The target is the C-terminal domain-containing protein annotated as type II secretion system protein GspG, from a Candidatus Saccharibacteria bacterium: MVFIALPALQRNQRDTQRKNDLNRELTAVRNYQANNKNQVPTGNWRVIFASYLNPDNNSEFKDPDGSDYDFSGTNYTAANGEYIRKRKHDNGQSLIIVYWGASCGEGKLQQKQGNNSIALSMTLDGGGVYCVNN

The starting binder is a nanobody: QVKLQESGGGLVQPGESLTLSCAVSVRNYSVLNMGWYRQAPGKQREMVASINPRGGTGYLDSVKGRFTVSRDNTKNTVKLQMNSLKPEDTAIYYCNAELLRGRDLDNYWGQGTQVTVSS

Computed backbone of the complex, before any changes:
Amino acid sequence: MVFIALPALQRNQRDTQRKNDLNRELTAVRNYQANNKNQVPTGNWRVIFASYLNPDNNSEFKDPDGSDYDFSGTNYTAANGEYIRKRKHDNGQSLIIVYWGASCGEGKLQQKQGNNSIALSMTLDGGGVYCVNN
Amino acid sequence: QVKLQESGGGLVQPGESLTLSCAVSVRNYSVLNMGWYRQAPGKQREMVASINPRGGTGYLDSVKGRFTVSRDNTKNTVKLQMNSLKPEDTAIYYCNAELLRGRDLDNYWGQGTQVTVSS
Repeated sequence: MVFIALPALQRNQRDTQRKNDLNRELTAVRNYQANNKNQVPTGNWRVIFASYLNPDNNSEFKDPDGSDYDFSGTNYTAANGEYIRKRKHDNGQSLIIVYWGASCGEGKLQQKQGNNSIALSMTLDGGGVYCVNN
Repeated sequence: QVKLQESGGGLVQPGESLTLSCAVSVRNYSVLNMGWYRQAPGKQREMVASINPRGGTGYLDSVKGRFTVSRDNTKNTVKLQMNSLKPEDTAIYYCNAELLRGRDLDNYWGQGTQVTVSS
């Protein structure tokens, strides 16, 4: 039975890194807000946050499968209050979903008013969705 | 049904301009990212320009300053203004739209439009 645990351990390690990476992204958003009158950026997040997340090119911000992260932005209403469950973009990049007007809830999003209220999510290999919000 | 229809391709001389346009016809979808990819013979398809619903753009390095992507969210159209065209820009250009219905997120592609810049 010990040898059966190795694939599950590797999956858990990948998902732990994904959770850590999503928290790093949220920190970068908060740092941006501190420098930009509490505004969350509306531009291309991959471009905007490149220097925040890998300033010395030694702290790679990549999915544990080796792919780059990319961002798809939507909002609470368009998502119908539901978490998107897609791990990979069609180009092979790993998805982070940005939900404007939302906060994290158990099993689904919660609506949160405010032009700068966002939730971020990733779909995990172990099942389910990991969500953080500002 | 989802329909993506490109227009604006053609044959031009180096240094000339073209405008590509793509109309996205959808019902019961939210249109997220839109953009343009290209594929030259024998090469992998590559992202040329993207634009998110809030107007944020990204570009392939070799086209920065020459190409401009824009979108009209009321008409669900995306345009690519291509200036200072070079022979290496020759490719089939594909419109791409990321569409959301409920929790289903998928990318949809146009048929492609040929851009040829004579050598």

The site on the target spans strand residues F71 to T74, L95, I97 and W100, a helical turn at A78 and A79, and loops around T42 to N44 and N80 to N91. Numbering runs sequentially along each chain, without an antibody scheme. All structures and effects on binding here are computed, so treat them as plausible guesses rather than measurements. Each step mutates the best design so far, called the parent.

What happens with G to D at position 102, where the binder's CDR3 grazes target A79? Predicted affinity decreases sharply, and the variant has no reliable docked structure. The loop may need glycine's flexibility or small size.

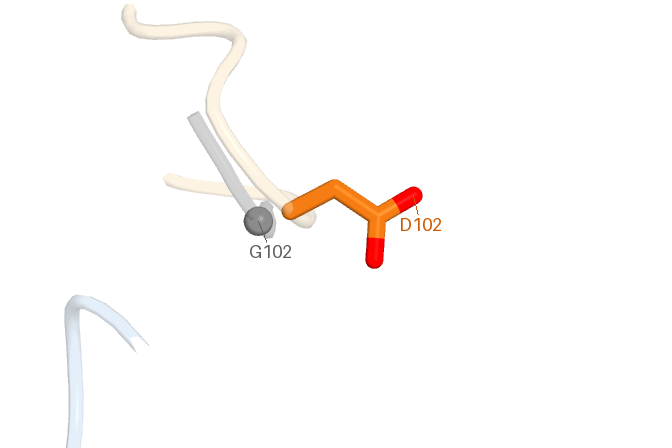
G to D at position 102, with no target residue near enough to draw; close-ups show the old side chain in gray, the new in orange and target residues in blue. The close-ups each come from a single predicted structure, whose polar contacts are dashed; the description keeps to bonds found in a majority of the models.

How about R to W at position 54, in CDR2, where the arginine lies against target T42 and W100? The mutation is predicted to be strongly deleterious, leaving the binder's placement uncertain. A rigid indole probably cannot follow the path of a long, flexible arginine.

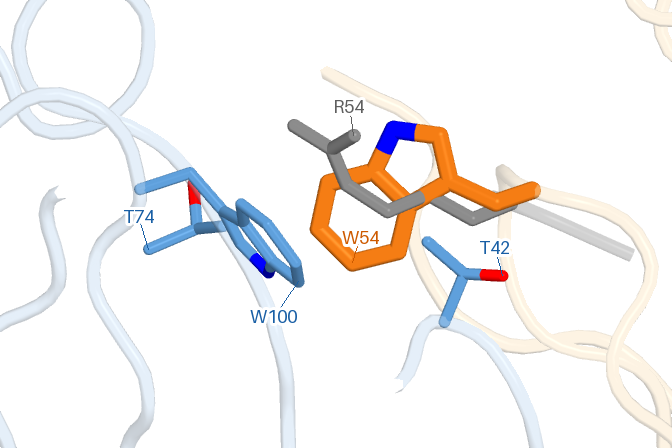
R to W at position 54, overlaid on the parent's pose, with target T42, T74 and W100.

What does G to L at position 56 do? This CDR2 glycine skims target T42, G43 and N44. The variant is predicted to bind much more weakly, with no trustworthy complex to inspect. Leucine may crowd the target loop or strain the binder's own turn.

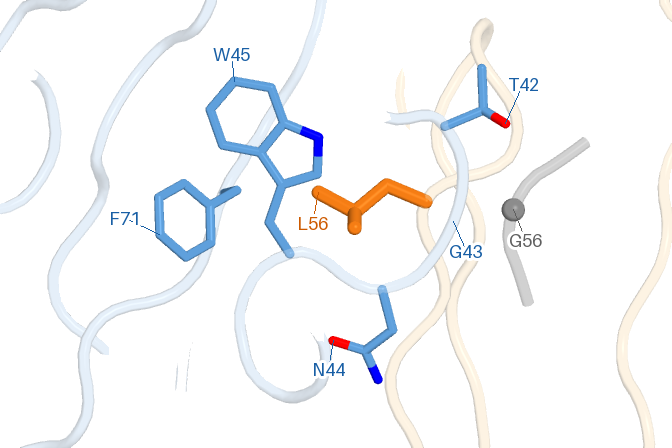
G to L at position 56, with target T42 to W45 and F71.

And N to S at position 52, where the binder's asparagine hydrogen-bonds to the backbone of target G43? This is predicted to be very harmful, and the docking becomes doubtful. Serine is also polar, but may be too short to reach.

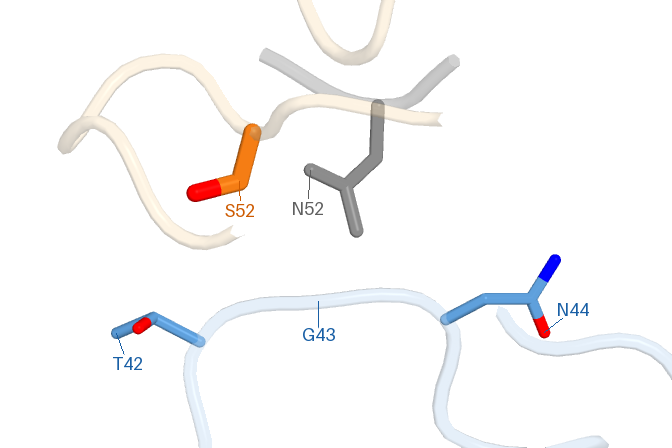
N to S at position 52, with target T42, G43 and N44.

What follows from R to M at position 103, a CDR3 arginine near the similarly charged target R85? Predicted affinity decreases steeply, and no convincing arrangement emerges. Removing a possible repulsion is apparently not enough, and the contacts do not explain the loss.

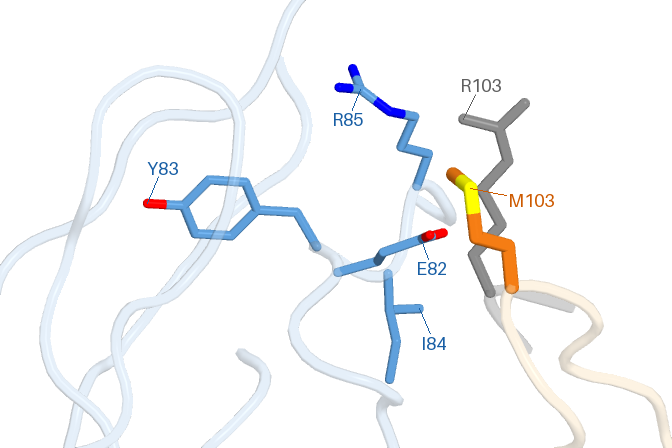
R to M at position 103, with target E82 to R85.

How does T to S at position 57 fare? This CDR2 threonine only brushes target N44. The variant is predicted to bind far more weakly. Serine brushes N44 just as threonine does, so the contacts offer no explanation.

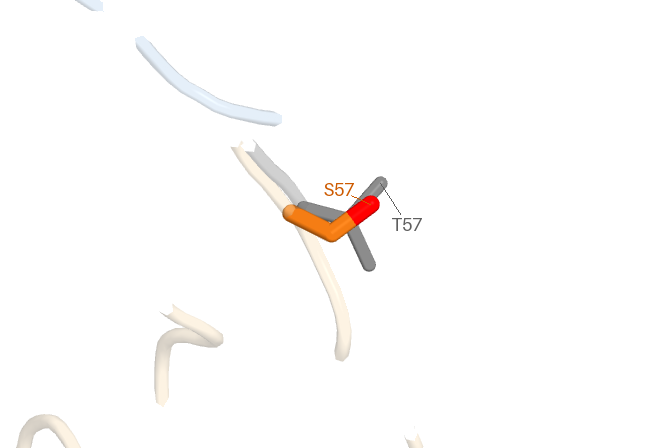
T to S at position 57, with no target residue near enough to draw.

What about L to H at position 32, where CDR1 rests on target T74? The mutation is predicted to be highly deleterious, with no dependable binding mode. A flat, polar ring may be a poor substitute for leucine against threonine's methyl group.

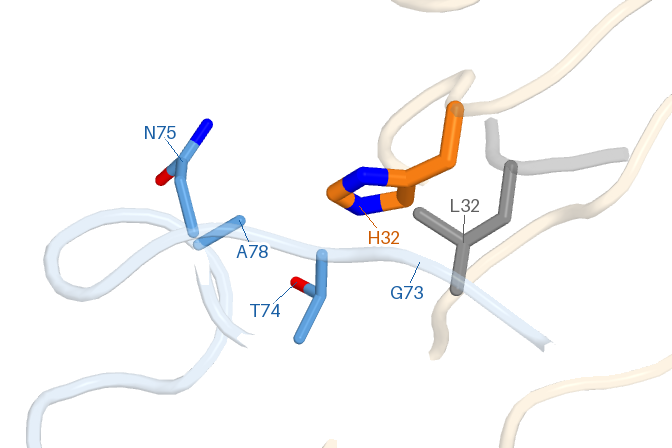
L to H at position 32, with target G73, T74, N75 and A78.

What comes of D to L at position 106, whose aspartate forms a salt bridge from CDR3 to target K86? Predicted affinity decreases, though less drastically than in the earlier steps. Leucine makes only glancing contact with K86, and the lost charge pair is the likely cost.

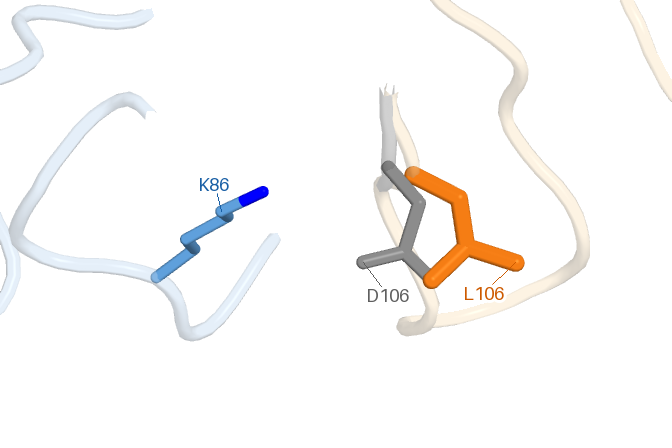
D to L at position 106, with target K86.

What about N to F at position 107, where the binder's asparagine sits against target D90? This variant is predicted to bind more tightly and becomes the parent. Phenylalanine keeps the D90 contact and adds target K86 and H89. Its broad ring probably covers more of this loop, since even charged residues such as lysine offer hydrocarbon surface to lean on.

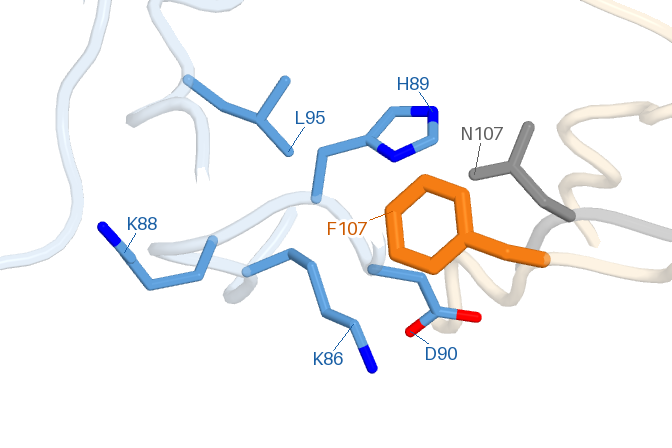
N to F at position 107, with target K86, K88, H89, D90 and L95.

With F107 in place, how does L to I at position 100 do? This CDR3 leucine nestles against target T74, A79 and I84. The mutation is predicted to be very harmful. Isoleucine keeps A79 and I84 but loses T74. In CDR2, binder G56 gains a backbone hydrogen bond to target T42, while binder N52 loses its bond to G43. Branching nearer the backbone may alter the fit enough to shift the whole binder.

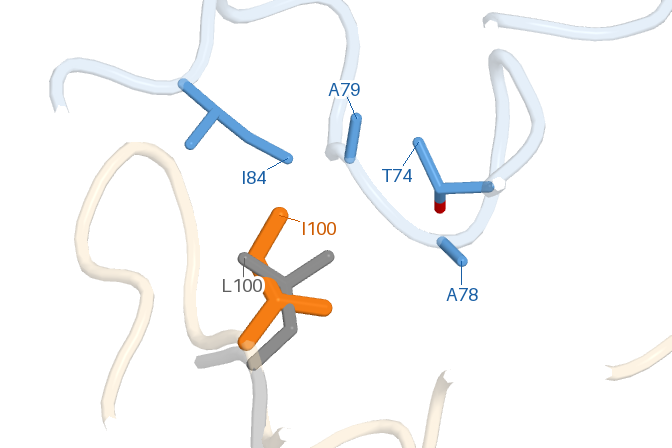
L to I at position 100, with target T74, A78, A79 and I84.

What is the effect of E to S at position 98, where the CDR3 glutamate hydrogen-bonds to target S72 and H89? Predicted affinity decreases greatly, and the complex cannot be placed with confidence. Serine is probably too short to link the strand and the loop.

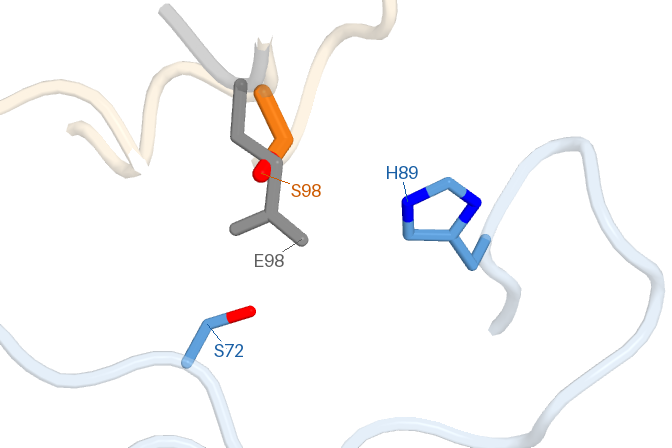
E to S at position 98, overlaid on the parent's pose, with target S72 and H89.

Back in CDR1, what does L to S at position 32 do to the leucine's contact with target T74? The variant is predicted to bind much more weakly. Serine trades that contact for a hydrogen bond to the backbone of target G73, and binder Y37 loses its bond to target N91. Together with the histidine result, this suggests that the position needs nonpolar packing.

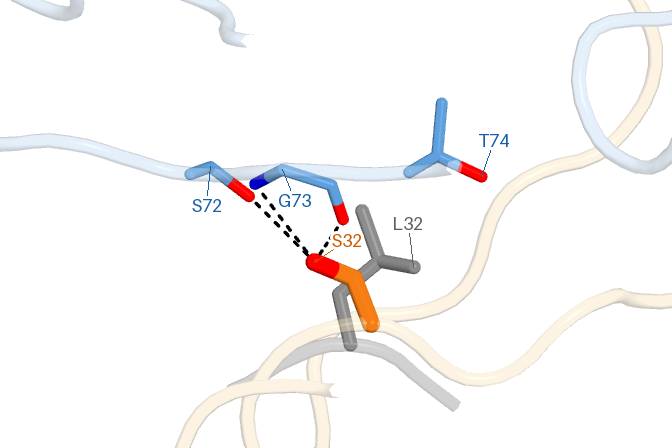
L to S at position 32, with target S72, G73 and T74.

How about R to P at position 103? In the current parent, this arginine lies against target E82 and forms a salt bridge with it, while remaining near R85. The mutation is predicted to be beneficial and is carried forward alongside F107. Proline still touches E82, binder N96 gains a hydrogen bond to target H89, and binder L100 gains contact with A78. Methionine also removed the charge, albeit in an earlier parent, so proline's advantage more likely comes from holding CDR3 in a suitable shape.

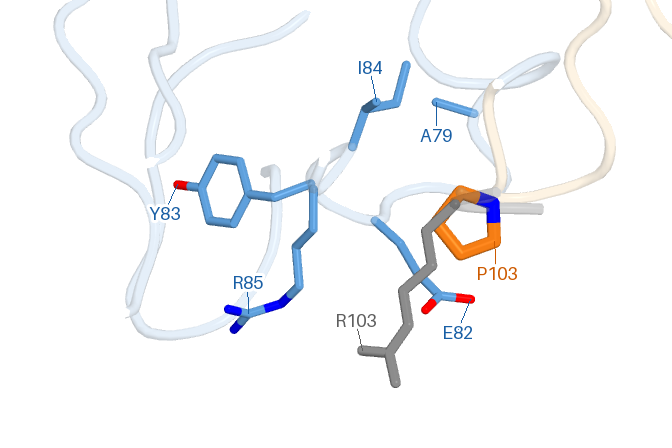
R to P at position 103, with target A79 and E82 to R85.

Next door, what happens with G to R at position 102, a glycine lightly touching target A78, A79 and N80? This is predicted to be strongly deleterious. Arginine presses against A79 and N80, but binder N96 loses its bond to target H89, E98 its packing against H89, and L100 its contact with T74. As with aspartate, a side chain here may disturb the loop.

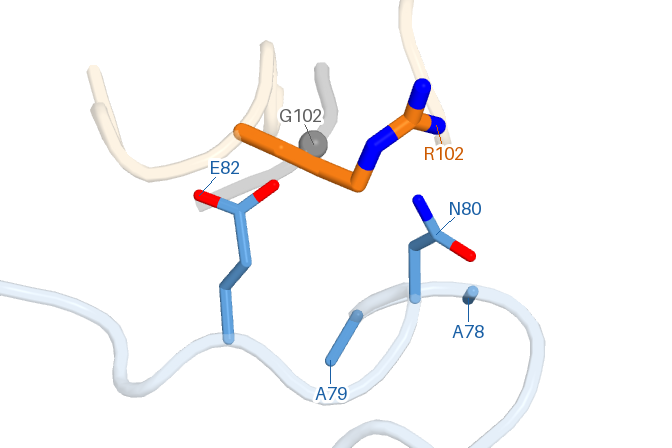
G to R at position 102, with target A78, A79, N80 and E82.

And D to P at position 106, where the binder's aspartate still pairs with target K86? Predicted affinity decreases sharply, with no credible docked model. Like leucine, proline gives up the salt bridge. It may also distort the backbone beside binder L105, which hydrogen-bonds to K86.

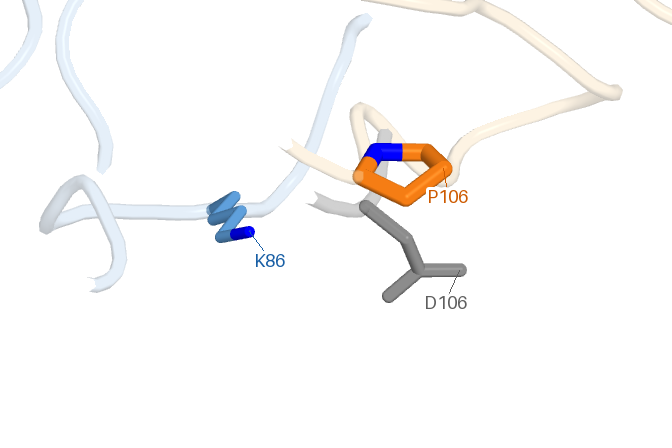
D to P at position 106, with target K86.

The best design overall combines N to F at position 107 with R to P at position 103. It has a confidently modelled interface and is predicted to bind much more tightly than the start: QVKLQESGGGLVQPGESLTLSCAVSVRNYSVLNMGWYRQAPGKQREMVASINPRGGTGYLDSVKGRFTVSRDNTKNTVKLQMNSLKPEDTAIYYCNAELLRGPDLDFYWGQGTQVTVSS

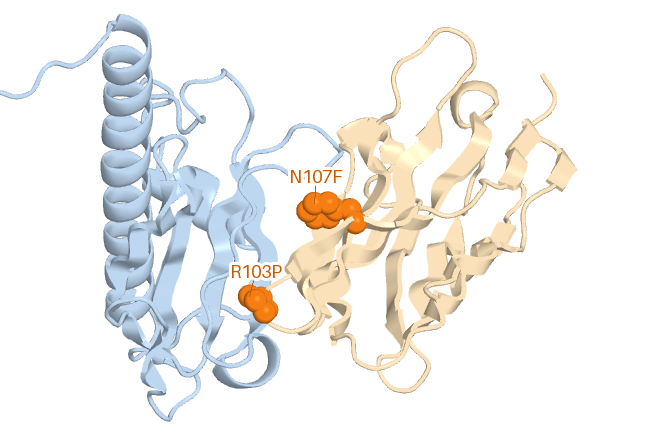
The final complex, with the target in pale blue, the binder in pale orange and the mutated side chains as orange spheres.

For this target, the predictions favor a binder whose CDR3 carries much of the interface. They favor an aromatic ring at 107, which in the final model lies against target K86, K88, H89, D90 and L95, and a proline at 103 beside target E82. Leucines at binder positions 32 and 100 cover target T74, with L100 also reaching A78 and I84. The preferred polar anchors are binder E98 to target S72, D106 to K86, and N52 to the backbone of T42 and G43, while binder R54 lies along target T42 and W100. Binder N33, Y37, N96, L105 and W109 also make contacts, but their importance is untested.

The predictions argue against replacing the binder's glycines at 56 and 102, shortening its polar anchors, removing the charge at 106, or putting polar residues at 32 or tryptophan at 54. Even conservative swaps call for caution, since isoleucine at 100 and serine at 57 both carry large predicted costs.